An aspartate at the edge of a short helix is the most distinctive residue of this site on a glutaredoxin from Betaproteobacteria, and the starting antibody Fv surrounds it with light-chain side chains. The structures and binding effects described here all come from computational prediction, and none has been measured.

Target: MTALPGRHLTLYSRAWCHLCEQMRDALEPLMREFGATLEVIDVDADPALVALYDELVPVLVCEGVELCHYRLDAERVRAALVRPRA

Starting Fv, numbered sequentially along each chain: VH: QVQLVQSGGEVKKPGASVKVSCKASGYTFTNYVISWVRQAPGQGLEWMGWINLYSGTAKYAQKVQGRVSMTIDTHTSTANMELRSLRSDDTAVYYCAKYGKLISTSDSQGNTAVWGQGTTVTVSS VL: DVVMTQSPLSLPVTLGQPASISCRSSQSLLRSNGNNLLSWFQQRPGQSPRRLIYKGSTRDSGVPDRFSGSGSGTDFTLKISRVEAEDVGVYYCMQSRKSPATFGGGTKVEIK

Here is the predicted structure of the unmutated complex.
């Protein structure tokens, strides 16, 4: 059993997306506070992701569960980040 | 070194169902979506649908809507596609694929699209 | 559904020479963010498809720079600057701008 230092979040995003930029900016201090990592995925590079998330970006996900989309939900993100392991 | 390994070929009668499995092996944990695409003999590629491996959220092509189900088993990292009420024009090689292009990662294994080897389904009257 | 039309259907090529494959869509593939949601795939004989190009002109990881994509809106081109023996196969375009994603009919590239 391995203890991880922080959680990993995935942000489904696309280029030239103001809401995506705003969510990334709002995430930065939370990621720093919890020592978490953020993976940003370009949905336009993946036809399956375009079909699944097209009008919903930005979408923030942790371990397959959507935490929020469009605007950051800081309380839900904090709740996810205090659980260091699933 | 992610690989997608599919179940073996099948021969079915019209009206039957088929389930094709797609297991990820050599997999390091990452959040991704499995696509299903088919190719009839001598024909081009046709999209069937997508499923998110963790949430189980799926979208299906309208042509097969109502006849197809895509499911996941997270313990075995296996995606399954079931096609019901088979017709002769469902005869095809069925592929699963993962498009793991990520913006902010240097993991080359996660950035390369990966396709399964294909599963031949033959529907004979 | 968006109809994707490829030409030519068959393309005999000479080793070391350029080759060009056309793909036209029945609707614009250009998204408001400037991305053209058009991909190119190569399927070598007996193999699964391999993505070459996405977003109209971006090469996928590990794809040689002799492959290039161009075009916008409804007209797209895949070019191979110097054809090699390993380039034999069928090439498909695919749009992902509108659901469902749809493929072109394919262009078979053969060495003459």
């Amino acid at each position: 059993m391995t203890a991880l230092p922080g959680r990993h979040l995935t942000l489904y995003s696309r280029a030239w997306c103001h809401l995506c930029e705003q969510m990334r900016d709002a995430l930065e201090p939370l990621m720093r506070e919890f020592g978490a990592t953020l993976e940003v995925i370009d949905v336009d590079a993946d036809p399956a992701l375009v079909a699944l998330y097209d009008e919903l970006v930005p979408v923030l996900v942790c371990e397959g569960v959507e935490l929020c989309h469009y605007r950051l939900d800081a309380e839900r993100v904090r709740a996810a980040l205090v659980r260091p392991r699933a | 070194q992610v690989q997608l390994v599919q179940s073996g070929g099948e021969v079915k009668k019209p009206g039957a169902s088929v389930k094709v499995s797609c297991k990820a092996s050599g997999y390091t944990f990452t959040n991704y979506v499995i696509s299903w695409v088919r190719q009839a003999p001598g024909q081009g590629l046709e999209w069937m649908g997508w499923i998110n491996l963790y949430s189980g959220t799926a979208k299906y092509a309208q042509k097969v809507q109502g006849r197809v189900s895509m499911t996941i088993d997270t313990h075995t990292s296996t995606a399954n596609m079931e096609l019901r009420s088979l017709r002769s024009d469902d005869t095809a090689v069925y592929y699963c694929a993962k498009y793991g292009k990520l913006i902010s990662t240097s993991d080359s294994q996660g950035n390369t699209a990966v396709w399964g080897q294909g599963t031949t389904v033959t529907v004979s009257s | 559904d968006v109809v994707m039309t490829q030409s030519p259907l068959s393309l005999p090529v000479t080793l070391g020479q350029p080759a060009s494959i056309s793909c036209r869509s029945s609707q614009s593939l250009l998204r408001s963010n400037g991305n053209n949601l058009l991909s190119w795939f190569q399927q070598r004989p007996g193999q699964s498809p391999r993505r070459l190009i996405y977003k109209g002109s971006t090469r996928d990881s590990g794809v040689p720079d002799r492959f290039s994509g161009s075009g916008s809106g409804t007209d797209f081109t895949l070019k191979i600057s110097r054809v090699e023996a390993e380039d034999v196969g069928v090439y498909y375009c695919m749009q992902s701008r509108k659901s469902p994603a749809t493929f072109g009919g394919g262009t078979k590239v053969e060495i003459k």

That aspartate, target D44, takes hydrogen bonds from light-chain N33 and N35, while light-chain K55 pairs with target D42. The target's P47 and A48 lie against heavy-chain aromatics, and the heavy-chain CDR-H2 reaches its E63–G64 loop. Each candidate is compared with the template, the best design so far.

The first candidate, heavy-chain V33→W/N52→L, leaves predicted affinity about the same. The tryptophan in CDR-H1 keeps the valine's contacts with target A48 and L49 and extends to Y12. In CDR-H2, the leucine rests on target L52, which the asparagine only grazed. This extra hydrophobic contact brings no evident benefit, and neither substitution is kept.

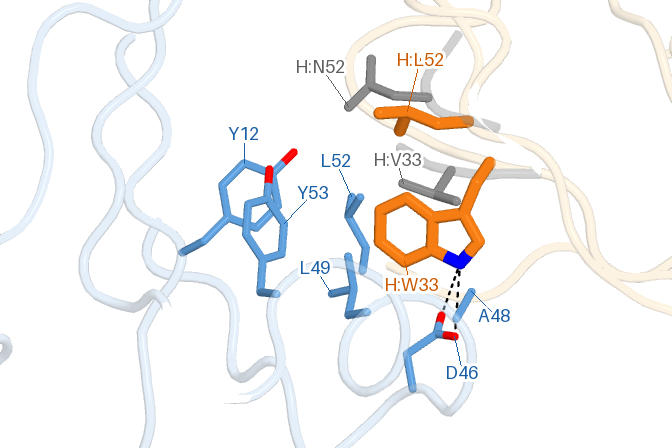
Heavy-chain V33→W/N52→L near target Y12, A48, L49 and L52, with old side chains gray, new ones orange and target residues blue. Each close-up shows one of several predicted models, with close polar atoms joined by dashes; the description keeps to bonds found in a majority of the models.

With heavy-chain T30→Y/N111→Y, predicted affinity increases greatly. T30 in CDR-H1 only brushed target E39, whereas Y30 lies against H8 and hydrogen-bonds to R85. N111 in CDR-H3 had no steady partner, but Y111 covers target D42 and A45 and hydrogen-bonds to the D42 backbone. Tyrosine offers reach, a flat face and a polar tip, which plausibly suits this mixed surface. The candidate cannot divide the credit, and both substitutions enter the template.

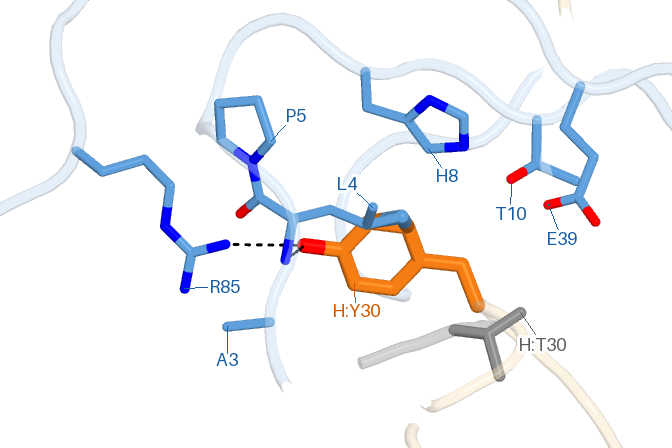
Heavy-chain T30→Y with target H8, T10, E39 and R85.

The predicted effect of light-chain R31→K/L37→M is negative. R31 in CDR-L1 forms salt bridges with target D54 and E55. Lysine keeps the D54 bridge and touches D44 but loses E55, while remaining near the like charge of target R14. Methionine retains the leucine's contact with D44 and gives up V50. Either loss could be responsible.

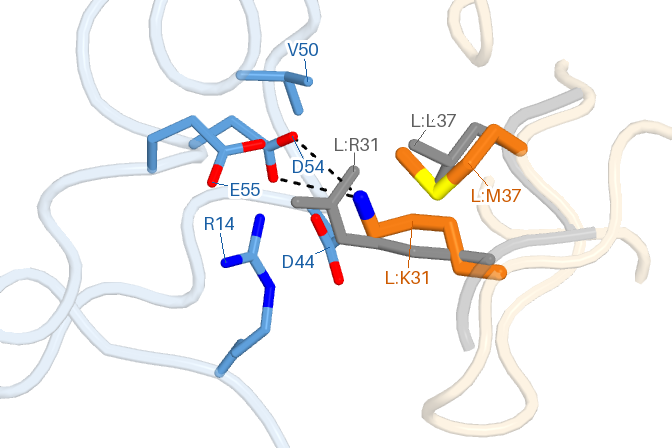
Light-chain R31→K/L37→M with target R14, D44, V50, D54 and E55.

Heavy-chain T105→S is neutral for predicted affinity. Neither side chain at this CDR-H3 position has a steady target contact, so removing a methyl group has little to disturb. The template stands.

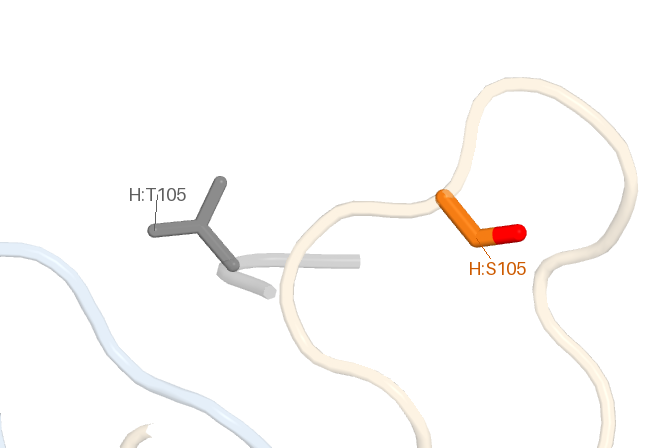
Heavy-chain T105→S, with the old binder laid onto the new pose and no target residue close enough to draw.

For heavy-chain G26→R/Y111→F, predicted affinity decreases. Position 26 in CDR-H1 stays clear of the target either way. F111, however, loses both the hydrogen bond to the target's D42 backbone and the packing on D42 and A45. The hydroxyl may be what holds the ring in place, although replacing the glycine could also strain its loop.

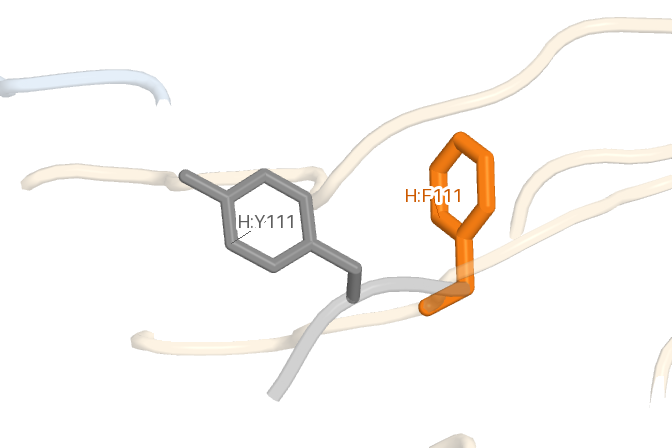
Heavy-chain Y111→F, with the old binder laid onto the new pose and no target residue close enough to draw.

Heavy-chain W50→V has a positive predicted effect. In the template this CDR-H2 tryptophan sits against target A48, A51 and L52, and valine touches the same residues, so the contacts alone do not explain the gain. Perhaps a compact side chain fits this helix face with less crowding. V50 is carried forward.

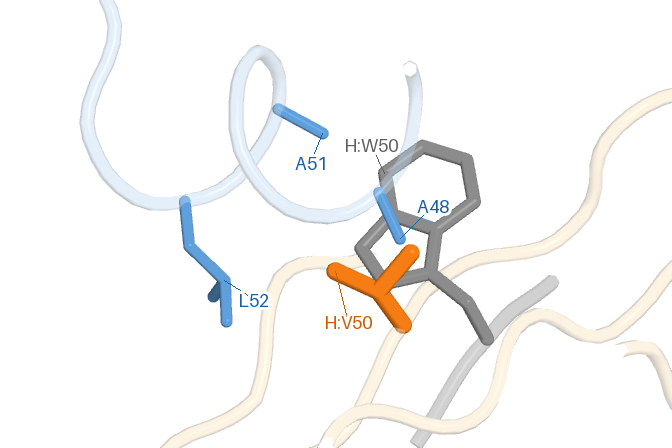
Heavy-chain W50→V with target A48, A51 and L52.

Next comes heavy-chain Y32→M/light-chain Y54→L, and predicted affinity decreases. The CDR-H1 tyrosine rested on target G64, which methionine fails to hold. The light-chain framework leucine still meets target A45. Elsewhere, heavy-chain N31 loses its hydrogen bond to target D46, Y111 slips off D42, and Y30 moves from I41 to H8. One or both of the replaced rings may help seat their neighbours.

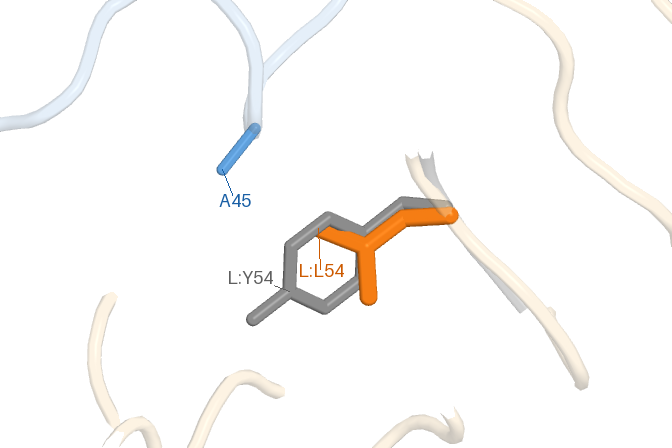
Light-chain Y54→L with target A45.

Heavy-chain T105→S, now on the V50 template, again makes no appreciable predicted difference. The position still has no steady partner on the target, and threonine stays.

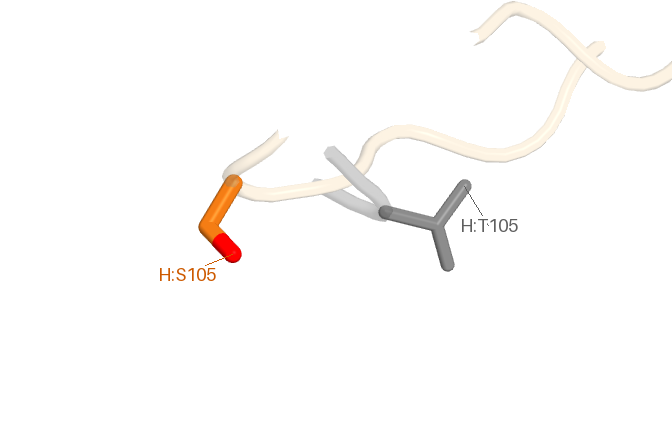
Heavy-chain T105→S, with the old binder laid onto the new pose and no target residue within drawing range.

With heavy-chain Y99→P/light-chain L37→M, the predicted effect is strongly negative. Y99 in CDR-H3 spreads across target D46, P47 and A48, whereas proline touches D46 and L49 and leaves P47 and A48. M37 keeps the contact with target D44. The heavy-chain N31 hydrogen bond to D46 and the light-chain R31 bridge to E55 also go. Proline is the likelier cause, since it removes a broad ring and constrains the backbone.

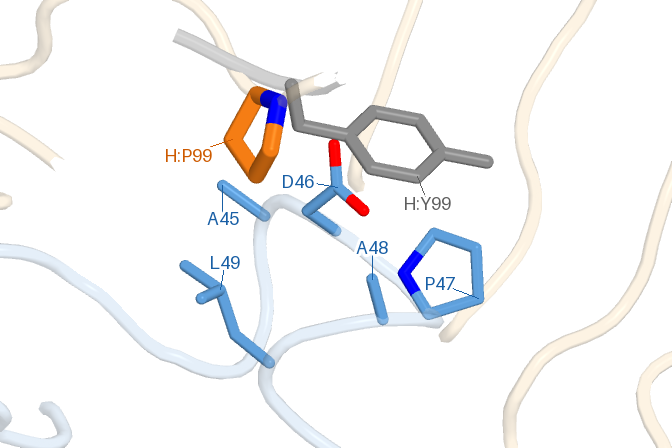
Heavy-chain Y99→P with target D46, P47, A48 and L49.

Predicted affinity decreases with heavy-chain Y30→T/Y99→F. Threonine preserves what Y30 does in this template, a backbone hydrogen bond to target Y12 and packing on I41. Phenylalanine keeps target D46 and P47 but no longer reaches A48. That points toward the missing hydroxyl at 99, without isolating it.

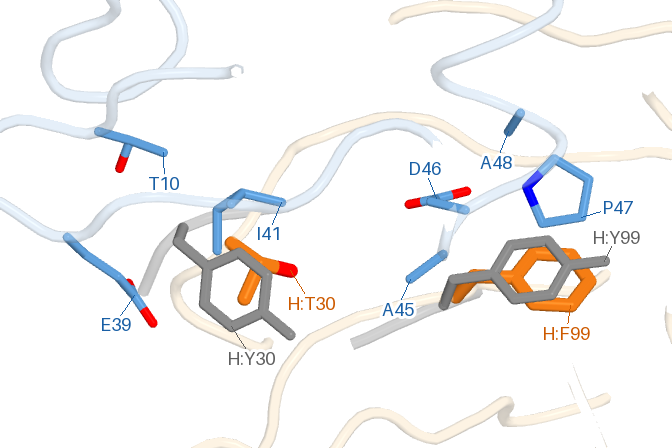
Heavy-chain Y30→T/Y99→F with target I41, D46, P47 and A48.

The pairing heavy-chain Y30→T/Y99→P has a large negative predicted effect. The complex no longer settles into a reliable arrangement, so no new contacts can be read from it. Since the same threonine did less harm alongside phenylalanine, proline at 99 again appears poorly tolerated.

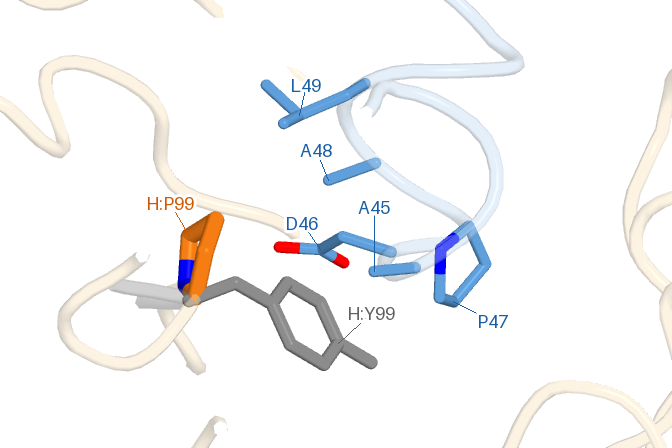
Heavy-chain Y99→P with target D46, P47, A48 and L49.

On its own, heavy-chain K101→S decreases predicted affinity. This CDR-H3 lysine only skims target V40 and I41, and serine makes no steady contact. Heavy-chain V50 also loses target A51, while V33 gains L49. These small shifts explain little, though a positive charge may be useful near so acidic a surface.

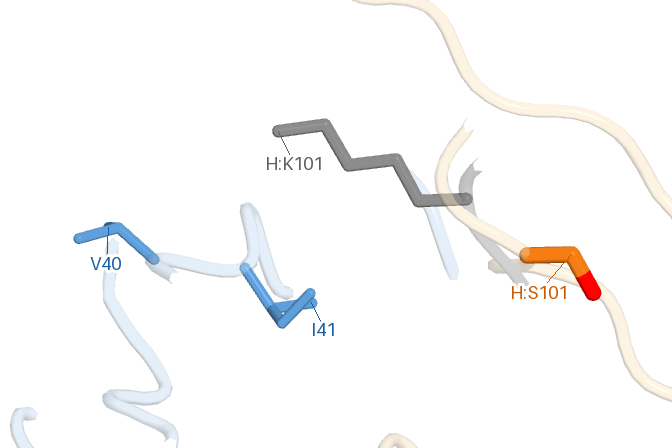
Heavy-chain K101→S with target V40 and I41.

For heavy-chain F29→G/Y54→R, the predicted effect is positive. Position 29 in CDR-H1 has no steady target contact before or after. In CDR-H2, arginine keeps the tyrosine's packing on target E63 and G64 and adds a salt bridge and a backbone hydrogen bond to E63. Heavy-chain N52 gains a hydrogen bond to the G64 backbone, although light-chain R31 loses target E55. Charge pairing is the natural explanation, but the glycine may contribute by reshaping its loop. Both join the template.

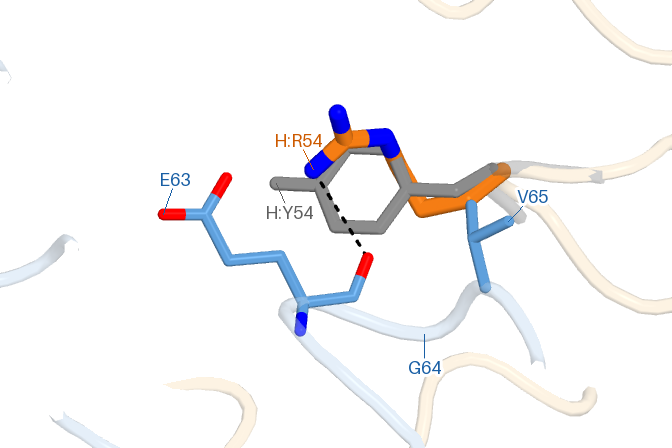
Heavy-chain Y54→R with target E63, G64 and V65.

With heavy-chain Y99→W/light-chain Y54→L, predicted affinity decreases sharply. Tryptophan holds only target P47, surrendering D46 and A48, while the leucine still touches A45. Heavy-chain N52 loses its hydrogen bond to target Y53, and Y111 its bond to the D42 backbone. The larger ring may fit badly, though the leucine has also appeared in an earlier unfavorable pair.

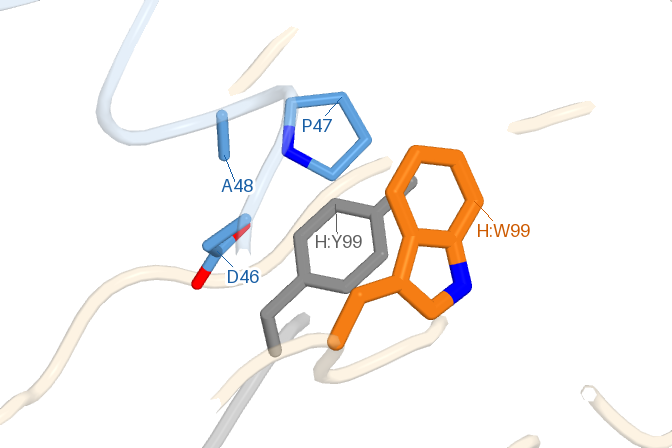
Heavy-chain Y99→W with target D46, P47 and A48.

Heavy-chain Y30→L/light-chain R31→Q leaves predicted affinity essentially unchanged. Leucine gives up hydrogen bonds to target Y12 and D46 and packing on I41 and L49, keeping only glancing contacts. Glutamine trades salt bridges with target D44 and D54 for a hydrogen bond to D54. Relief of repulsion from target R14 may compensate, as may a new hydrogen bond from heavy-chain K101 to the target's V40 backbone. Neither original residue looks indispensable, but the template is retained.

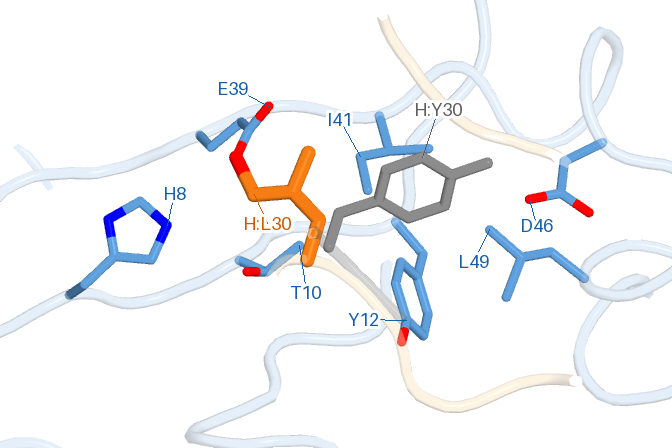
Heavy-chain Y30→L with target Y12, I41, D46 and L49.

Heavy-chain Y32→N/Y99→F has a negative predicted effect. Asparagine abandons the tyrosine's contacts with target E63 and G64, and phenylalanine again misses A48. Heavy-chain R54 loses its E63 salt bridge and N52 its bond to G64, suggesting that Y32 helps organize this corner. Light-chain R31 regains target E55 and heavy-chain K101 meets I41, evidently without making up the deficit.

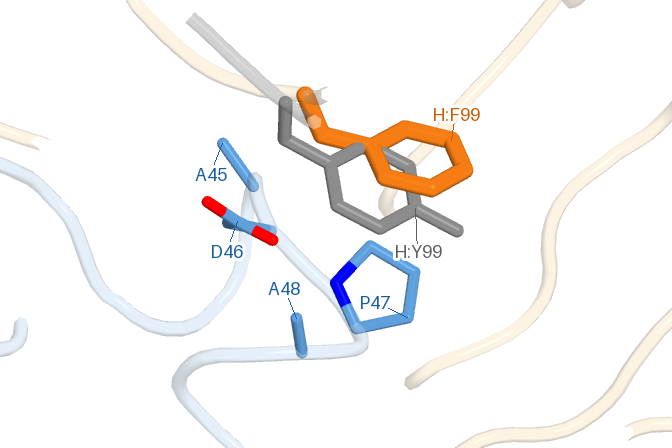
Heavy-chain Y99→F with target D46, P47 and A48.

The best design overall carries heavy-chain F29→G/T30→Y/W50→V/Y54→R/N111→Y and the original light chain. Its modelled interface is confident, and its predicted affinity is far above that of the starting Fv.

Final Fv: VH: QVQLVQSGGEVKKPGASVKVSCKASGYTGYNYVISWVRQAPGQGLEWMGVINLRSGTAKYAQKVQGRVSMTIDTHTSTANMELRSLRSDDTAVYYCAKYGKLISTSDSQGYTAVWGQGTTVTVSS VL: DVVMTQSPLSLPVTLGQPASISCRSSQSLLRSNGNNLLSWFQQRPGQSPRRLIYKGSTRDSGVPDRFSGSGSGTDFTLKISRVEAEDVGVYYCMQSRKSPATFGGGTKVEIK

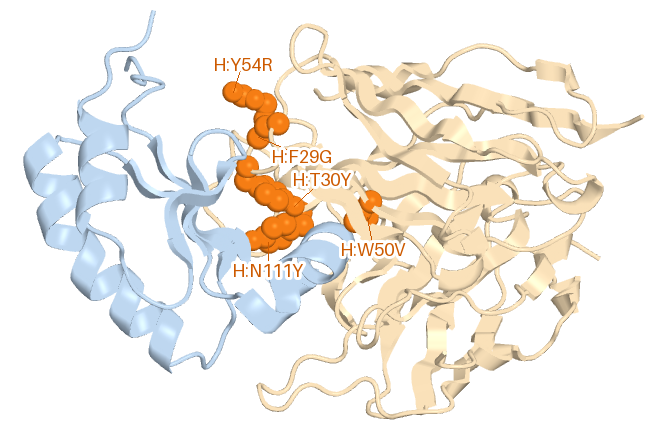
The final complex, with the target pale blue, the binder pale orange and side chains that differ from the start as orange spheres.

The predictions favor a binder that meets the target's acidic residues with hydrogen-bond donors and positive charges, and covers its helix closely. Light-chain N33, N35 and K55 hold target D44 and D42, although these positions were never varied. On the heavy chain, the favored residues are tyrosine at 99 across target D46–A48, tyrosine at 111 beside D42 and A45, and a compact valine at 50 against A48, A51 and L52. Heavy-chain R54, supported by Y32, suits the target's E63–G64 loop, and K101 is worth keeping. Heavy-chain positions 30 and 105 appear more permissive.

The predictions argue most strongly against proline or tryptophan at heavy-chain 99, and also against phenylalanine at 99 or 111 and against removing the rings of heavy-chain Y32 and light-chain Y54. All of those were tested in pairs, so the individual blame remains an inference.